Engineer: The target is a SpoVG family protein from Ezakiella, with this sequence: MEITSVNVRLMENTGKLKAVCKVVMDDELAIHELKIIEGIHGLFIAMPSRQVKDEYFDIVHPVTNTMRKKMEEAIFKAYEAELARVD

The starting minibinder is: SSEAQKQLEKFIEKVAKALKEEGSDIISEEDAKKFMELAKKAKSLLEVVDLLEKYNLQFYFAGNILAILNQ

Predicted starting complex, target first:
Amino acid sequence: MEITSVNVRLMENTGKLKAVCKVVMDDELAIHELKIIEGIHGLFIAMPSRQVKDEYFDIVHPVTNTMRKKMEEAIFKAYEAELARVD
Amino acid sequence: SSEAQKQLEKFIEKVAKALKEEGSDIISEEDAKKFMELAKKAKSLLEVVDLLEKYNLQFYFAGNILAILNQ
Repeated sequence: MEITSVNVRLMENTGKLKAVCKVVMDDELAIHELKIIEGIHGLFIAMPSRQVKDEYFDIVHPVTNTMRKKMEEAIFKAYEAELARVD
Repeated sequence: SSEAQKQLEKFIEKVAKALKEEGSDIISEEDAKKFMELAKKAKSLLEVVDLLEKYNLQFYFAGNILAILNQ
């Protein structure tokens, strides 16, 4: 599968959630609510998840390292582009 | 506190269960053993998050990590 579109919405605060993203796969499947999180050692991507009480369950996730890396590269590229476009 | 300690133990147990069920697809058996040895010594949720990131496991627990980091 290939990422064919990434839309990034930057958060307007200084919290650990930096952005909320949408990706389109193969121009055919949209995935919403991906998040860019500032962790202790840098940024990482959170997949869309459902919360039940204190438990979190991903509703979408890559099942191979190859797909995970493709998503990370596309999303971080789009994040940096959005940072450069705005202040 | 007793509540913070319960949350820590619960999170470590969740990670341990995930590594047992999906371990070879996520992390090597050797690294999983090293991770769990260190995680059992952790004194806070932030220490477990630090370890998850060092072992490149944060992707699989991102929802929990965001909740922890926002506290």

Analyst: Every structure and effect on binding here is a model's prediction, and none is measured.

Engineer: In the binder's helix 4, Leu66 rests against target Ile37 and Ala67 against target Tyr56. What do p.Leu66Ile and p.Ala67Ser together do to binding?

Analyst: They weaken predicted binding. The mutant cannot be placed reliably on the target, so there are no contacts to explain the loss or single out either edit. The starting sequence remains the working design.

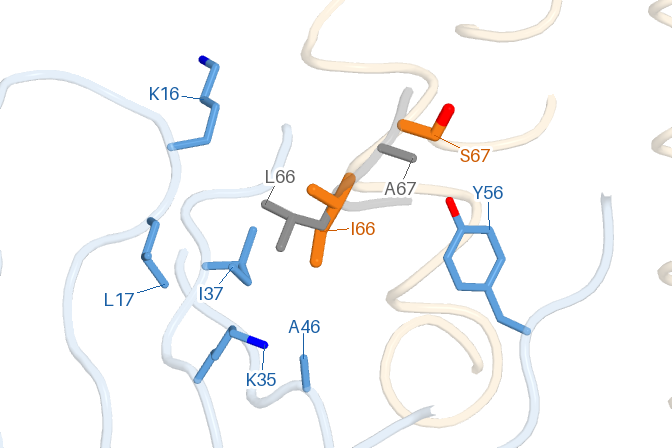
Edits p.Leu66Ile and p.Ala67Ser, with old side chains in gray, new ones in orange, and target residues including Ile37 and Tyr56 in blue. The close-ups each come from a single predicted structure, whose polar contacts are dashed; a bond that most other predictions lack is treated as absent in the text.

Engineer: Binder Glu53, in helix 3, lies against the target's Gly39, Ile40 and His41 loop and hydrogen-bonds to its backbone. Would p.Glu53Asn be expected to raise or lower binding relative to the working design?

Analyst: Lower it, most likely, and by a lot. No dependable bound arrangement emerges. Asparagine is shorter and uncharged, so it may be unable to hold that backbone as glutamate does. Glu53 stays.

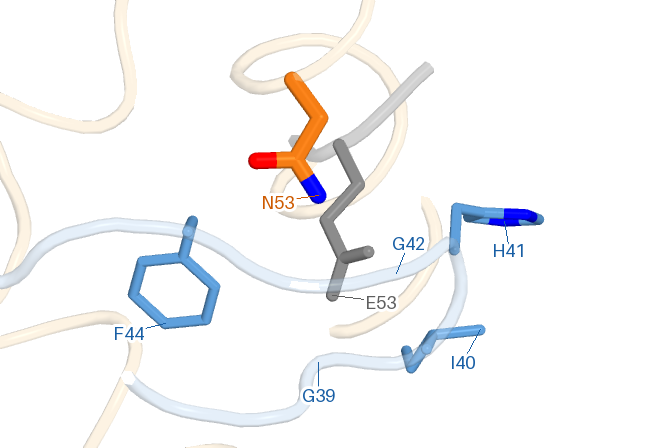
Edit p.Glu53Asn beside target Gly39, Ile40 and His41.

Engineer: Binder Gly63, in helix 4, only grazes target Tyr56. Predict the consequence of p.Gly63Asn for target engagement.

Analyst: Much stronger engagement is predicted, and this mutant becomes the working design. Asn63 hydrogen-bonds to target Ser49 and the Met47 backbone while leaning on Tyr56. Its amide probably satisfies polar groups that glycine, with no side chain, cannot reach.

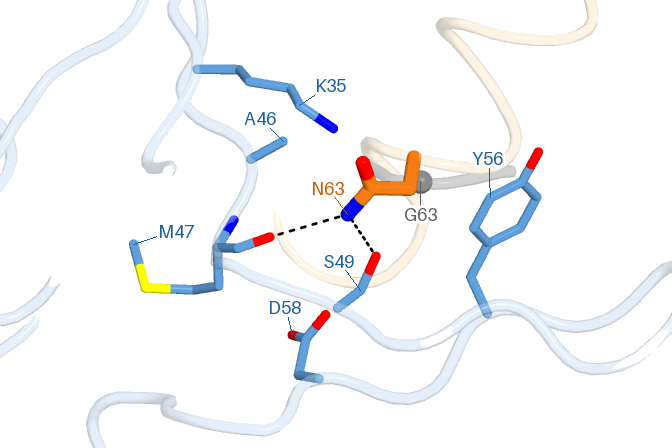
Edit p.Gly63Asn among target Met47, Ser49 and Tyr56.

Engineer: Binder Leu66 now nestles among target Lys16, Leu17 and Ile37. Does p.Leu66Ile alone impair binding?

Analyst: Yes, predicted binding is severely impaired. Ile66 keeps only target Ile37, and binder Leu69 loses target Lys16, although contacts appear elsewhere with target Asn65 and Glu72. Isoleucine is similarly hydrophobic but branches nearer the backbone, which suggests that this patch needs leucine's shape. Leu66 stays.

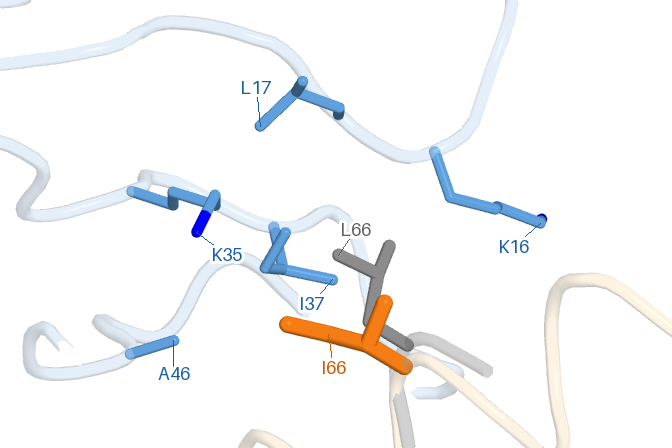
Edit p.Leu66Ile facing target Lys16, Leu17 and Ile37.

Engineer: Binder Glu53 still hydrogen-bonds to the backbone of target Ile40 and His41. Following p.Glu53Phe, how does the mutant compare with the working design?

Analyst: It is predicted to bind far worse and is set aside. The ring touches target His41 and Phe44 but cannot form those hydrogen bonds, and binder Val49, Lys54 and Gln58 lose their nearby contacts. Gains elsewhere apparently cannot replace a polar anchor on this loop.

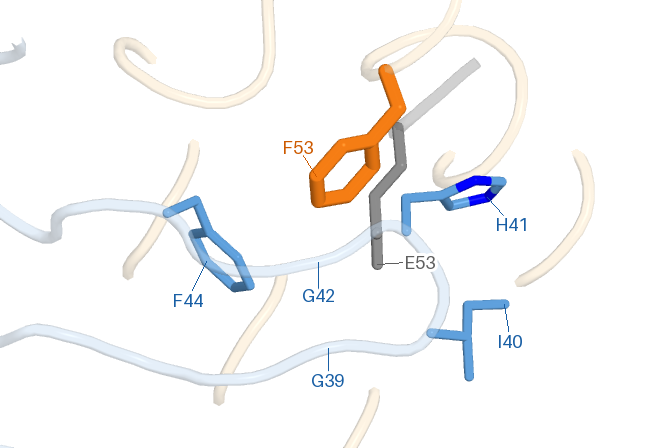
Edit p.Glu53Phe with target Ile40, His41 and Phe44.

Engineer: Binder Val49, in helix 3, touches target Ile40, while binder Leu66 covers target Lys16, Leu17 and Ile37. Rank p.Val49Ala with p.Leu66Ala against the working design: which binds more strongly?

Analyst: The working design does in the prediction, so it stands. Ala49 scarcely reaches target Ile40, Ala66 retains only target Ile37, and binder Leu69 shifts from target Lys16 to Ile40. Less buried hydrophobic surface is a plausible cause, but each edit's share is unknown.

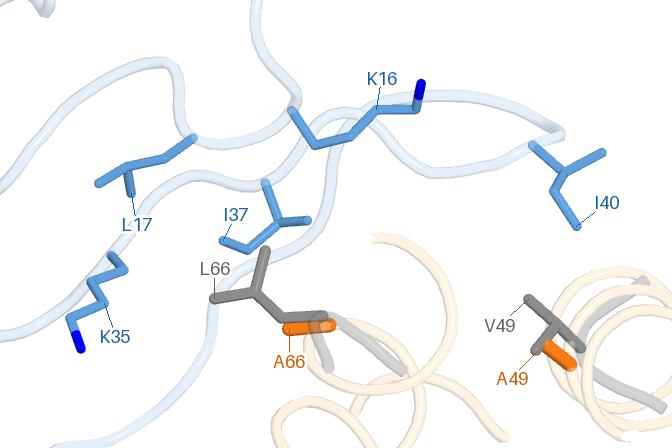
Edits p.Val49Ala and p.Leu66Ala with target Lys16, Leu17, Ile37 and Ile40.

Engineer: Binder Asp50, in helix 3, touches and hydrogen-bonds to target His41, and binder Leu66 occupies its patch by target Ile37. What do p.Asp50Glu and p.Leu66Gln do to binding?

Analyst: They greatly weaken predicted binding, and neither is kept. The modelled complex is too uncertain to give contacts. A longer acid might misalign the hydrogen bond, a polar amide might suit the hydrophobic patch poorly, or both.

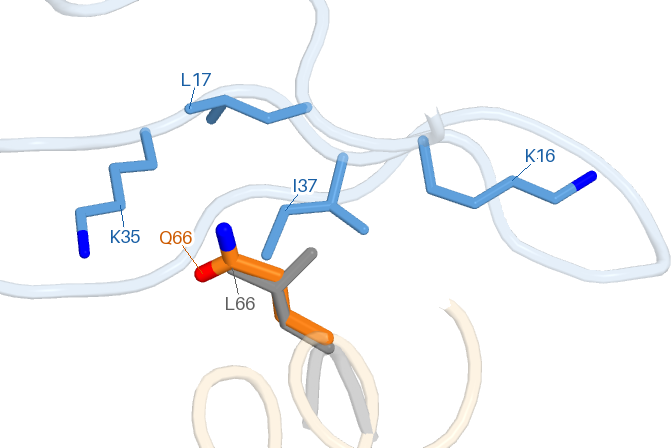
Edit p.Leu66Gln near target Lys16, Leu17 and Ile37.

Engineer: Binder Lys54, also in helix 3, lies against target His41. Would p.Lys54Arg be expected to raise or lower binding?

Analyst: Neither; predicted binding is about the same. Arg54 also rests on target His41, so either long, positive side chain seems to serve. The working design keeps lysine.

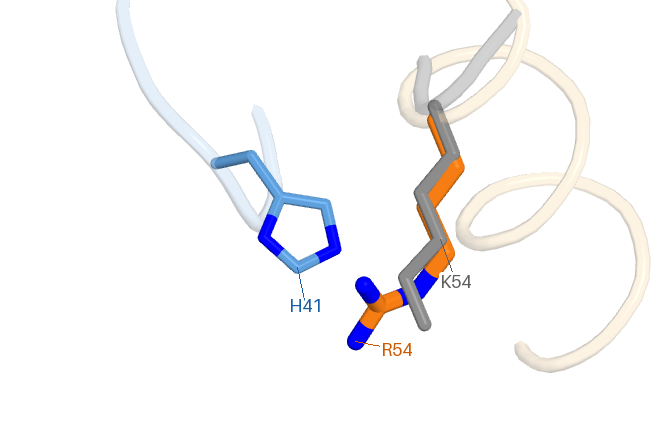
Edit p.Lys54Arg next to target His41.

Engineer: Binder Ala67 sits against target Tyr56. Predict the consequence of p.Ala67Leu for target engagement.

Analyst: Much weaker engagement is expected, so alanine stays. Leu67 still touches target Tyr56, and the contacts do not explain the drop. There may simply be too little room for a bulky side chain beside the ring.

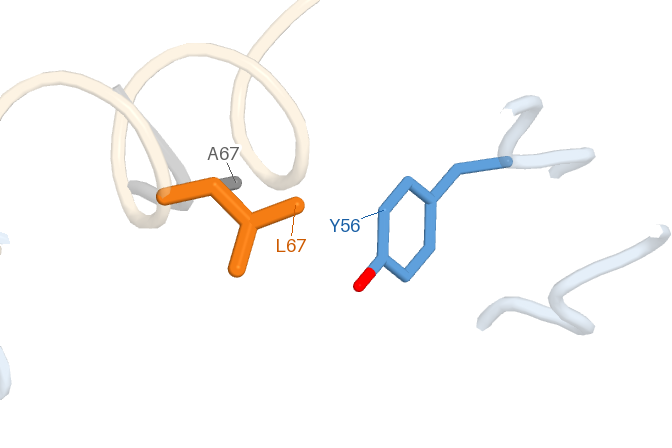
Edit p.Ala67Leu beside target Tyr56.

Engineer: Binder Asp50 hydrogen-bonds to target His41, and binder Glu53 to that loop's backbone. Do p.Asp50Asn and p.Glu53Gln together impair binding?

Analyst: Yes, heavily in the prediction, and both acids are retained. The amides preserve the hydrogen bonds and Gln53 also reaches target Phe44, but binder Asn50 and Lys54 do not press against target His41. Negative charge may matter here, since charged groups often accept stronger hydrogen bonds, though the pair cannot show at which position.

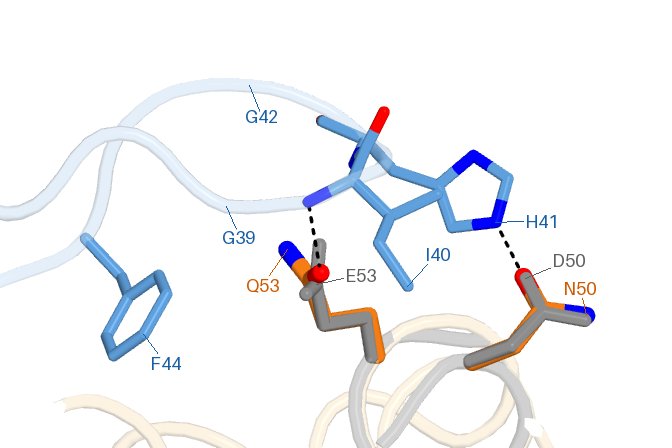
Edits p.Asp50Asn and p.Glu53Gln around target Ile40, His41 and Phe44.

Engineer: Binder Leu69, near the end of helix 4, contacts target Lys16. Following p.Leu69Val, how does binding compare with the working design?

Analyst: It is computed to be far worse, so leucine remains. Val69 still meets target Lys16, but binder Leu66 no longer does. Valine is shorter and less favorable in helices, and may disturb how this end of the helix sits.

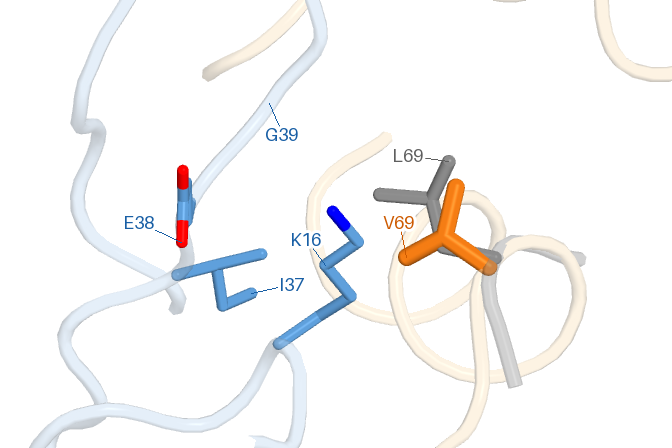
Edit p.Leu69Val with target Lys16 and Ile37.

Engineer: Binder Lys14, in helix 1, only brushes target Asp54, Glu55 and Tyr56, while binder Asp50 holds target His41. Rank p.Lys14Glu with p.Asp50Ile against the working design.

Analyst: The working design is predicted to bind far more strongly and is kept. Glu14 puts a negative charge near target Glu55. Ile50 touches target Ile40 instead of hydrogen-bonding to His41, which binder Lys54 also loses. Repulsion and the missing bond could both contribute.

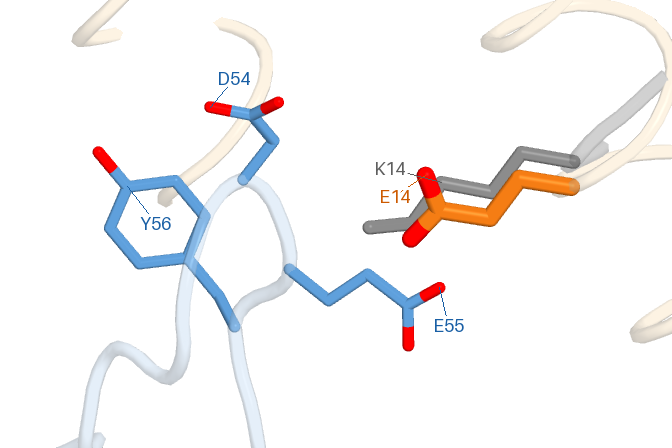
Edit p.Lys14Glu opposite target Asp54, Glu55 and Tyr56.

Engineer: In helix 1, binder Lys10 forms a salt bridge with target Asp54, which binder Lys14 only skims. What do p.Lys10Arg and p.Lys14Arg do to binding?

Analyst: They strengthen predicted binding, and both enter the working design. Arg10 keeps the salt bridge, while Arg14 forms its own with target Asp54 and rests against Glu55. The charge is unchanged, so arginine's reach and broad hydrogen-bonding tip probably help, although neither edit is isolated.

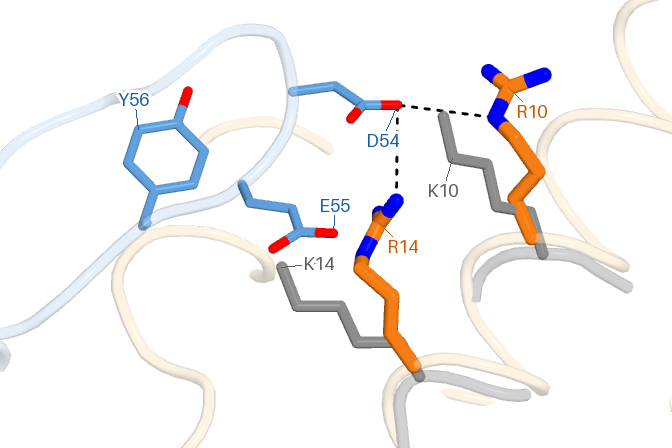
Edits p.Lys10Arg and p.Lys14Arg with target Asp54, Glu55 and Tyr56.

Engineer: Binder Gln7, in helix 1, has no lasting contact with the target, and binder Val49 touches target Ile40. Would p.Gln7Arg with p.Val49Ala be expected to raise or lower binding?

Analyst: Raise it, most likely, and both are carried forward. Arg7 lies against target Asp54 in a salt bridge, while Ala49 hardly meets target Ile40. Binder Arg14 shifts from target Asp54 and Glu55 toward Phe57 and the Tyr56 backbone, and the backbone of binder Asp25 hydrogen-bonds to target Asn65. Added charge attraction is a plausible reason, but this mutant cannot separate the edits.

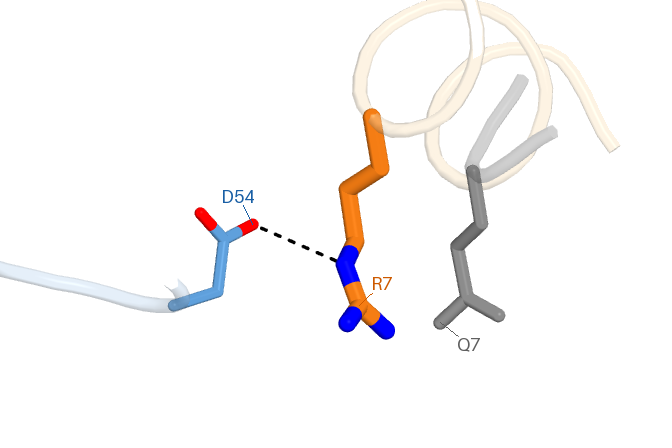
Edit p.Gln7Arg near target Asp54.

Engineer: Binder Asn63 now hydrogen-bonds to target Lys35, Ser49 and the Met47 backbone. Its helix 4 neighbor Asn64 bonds to the backbone of target Tyr56, a residue both lean on. Predict the consequence of p.Asn63Pro with p.Asn64Glu for engagement.

Analyst: Far weaker engagement is predicted, so both asparagines stay. The new residues still touch target Tyr56, but all those hydrogen bonds vanish. Binder Arg7 also loses target Asp54, and binder Arg14 its bond to the target backbone. Losing this network probably hurts, and proline may also distort the helix.

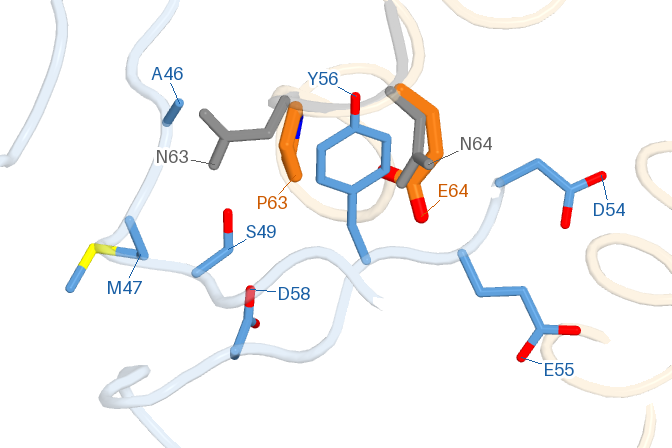
Edits p.Asn63Pro and p.Asn64Glu among target Met47, Ser49 and Tyr56.

Engineer: Binder Arg7 has its salt bridge with target Asp54. Does p.Arg7Ala impair binding?

Analyst: Yes, predicted binding is impaired, and arginine stays. Ala7 makes no persistent contact. Binder Arg14 trades target Phe57 for Glu55, binder Asn63 sits less snugly against target Ser49, and binder Asn64 loses its bond to the Tyr56 backbone. This single edit supports a contribution from Arg7 itself.

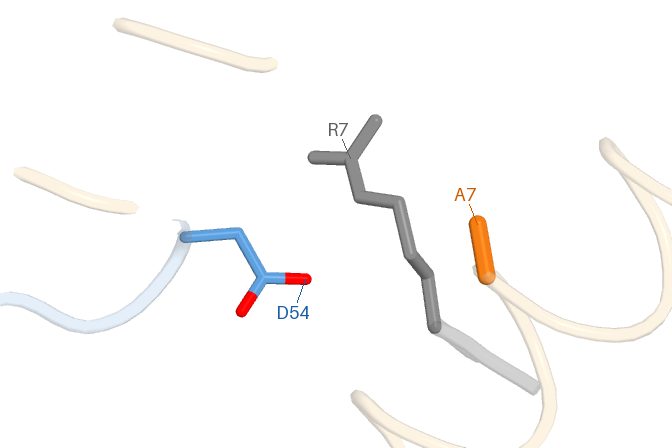
Edit p.Arg7Ala near target Asp54.

Engineer: Which design is best overall?

Analyst: The one carrying p.Gln7Arg, p.Lys10Arg, p.Lys14Arg, p.Val49Ala and p.Gly63Asn. It is predicted to bind far better than the start, with a confidently modelled interface. Its sequence is: SSEAQKRLERFIERVAKALKEEGSDIISEEDAKKFMELAKKAKSLLEVADLLEKYNLQFYFANNILAILNQ

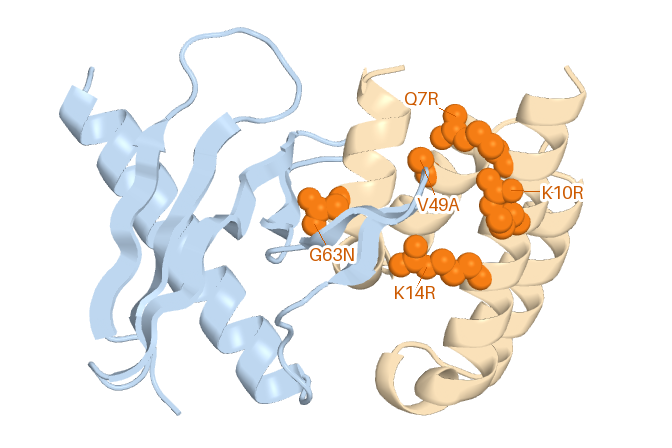
The whole final complex, with the target in pale blue, the binder in pale orange, and side chains that differ from the start as orange spheres.

Engineer: What does this target want from a binder?

Analyst: In helix 4, the predictions favor asparagine at binder position 63, hydrogen-bonding to target Lys35, Ser49 and the Met47 backbone, with binder Asn64 and a small Ala67 beside target Tyr56. They favor leucine at binder positions 66 and 69, around target Lys16 and Ile37. Binder Phe59 also lies among target Met47, Pro62 and Arg68, but no edit probes it.

In helix 3, they favor the acids Asp50 and Glu53 facing the target's Ile40 and His41 loop, with clearer evidence for Glu53. Binder position 54 accepts lysine or arginine, and alanine seems tolerable at 49, though its own effect is unknown. In helix 1, they favor arginines at 7, 10 and 14, facing target Asp54 and Glu55.

They disfavor isoleucine at binder position 66, valine at 69, a bulky leucine at 67, and a shorter or aromatic replacement for Glu53. From paired edits alone, they also argue against neutralizing Asp50 and Glu53 together, placing an acid near target Glu55, making position 66 small or polar, and giving up the hydrogen bonds at 63 and 64.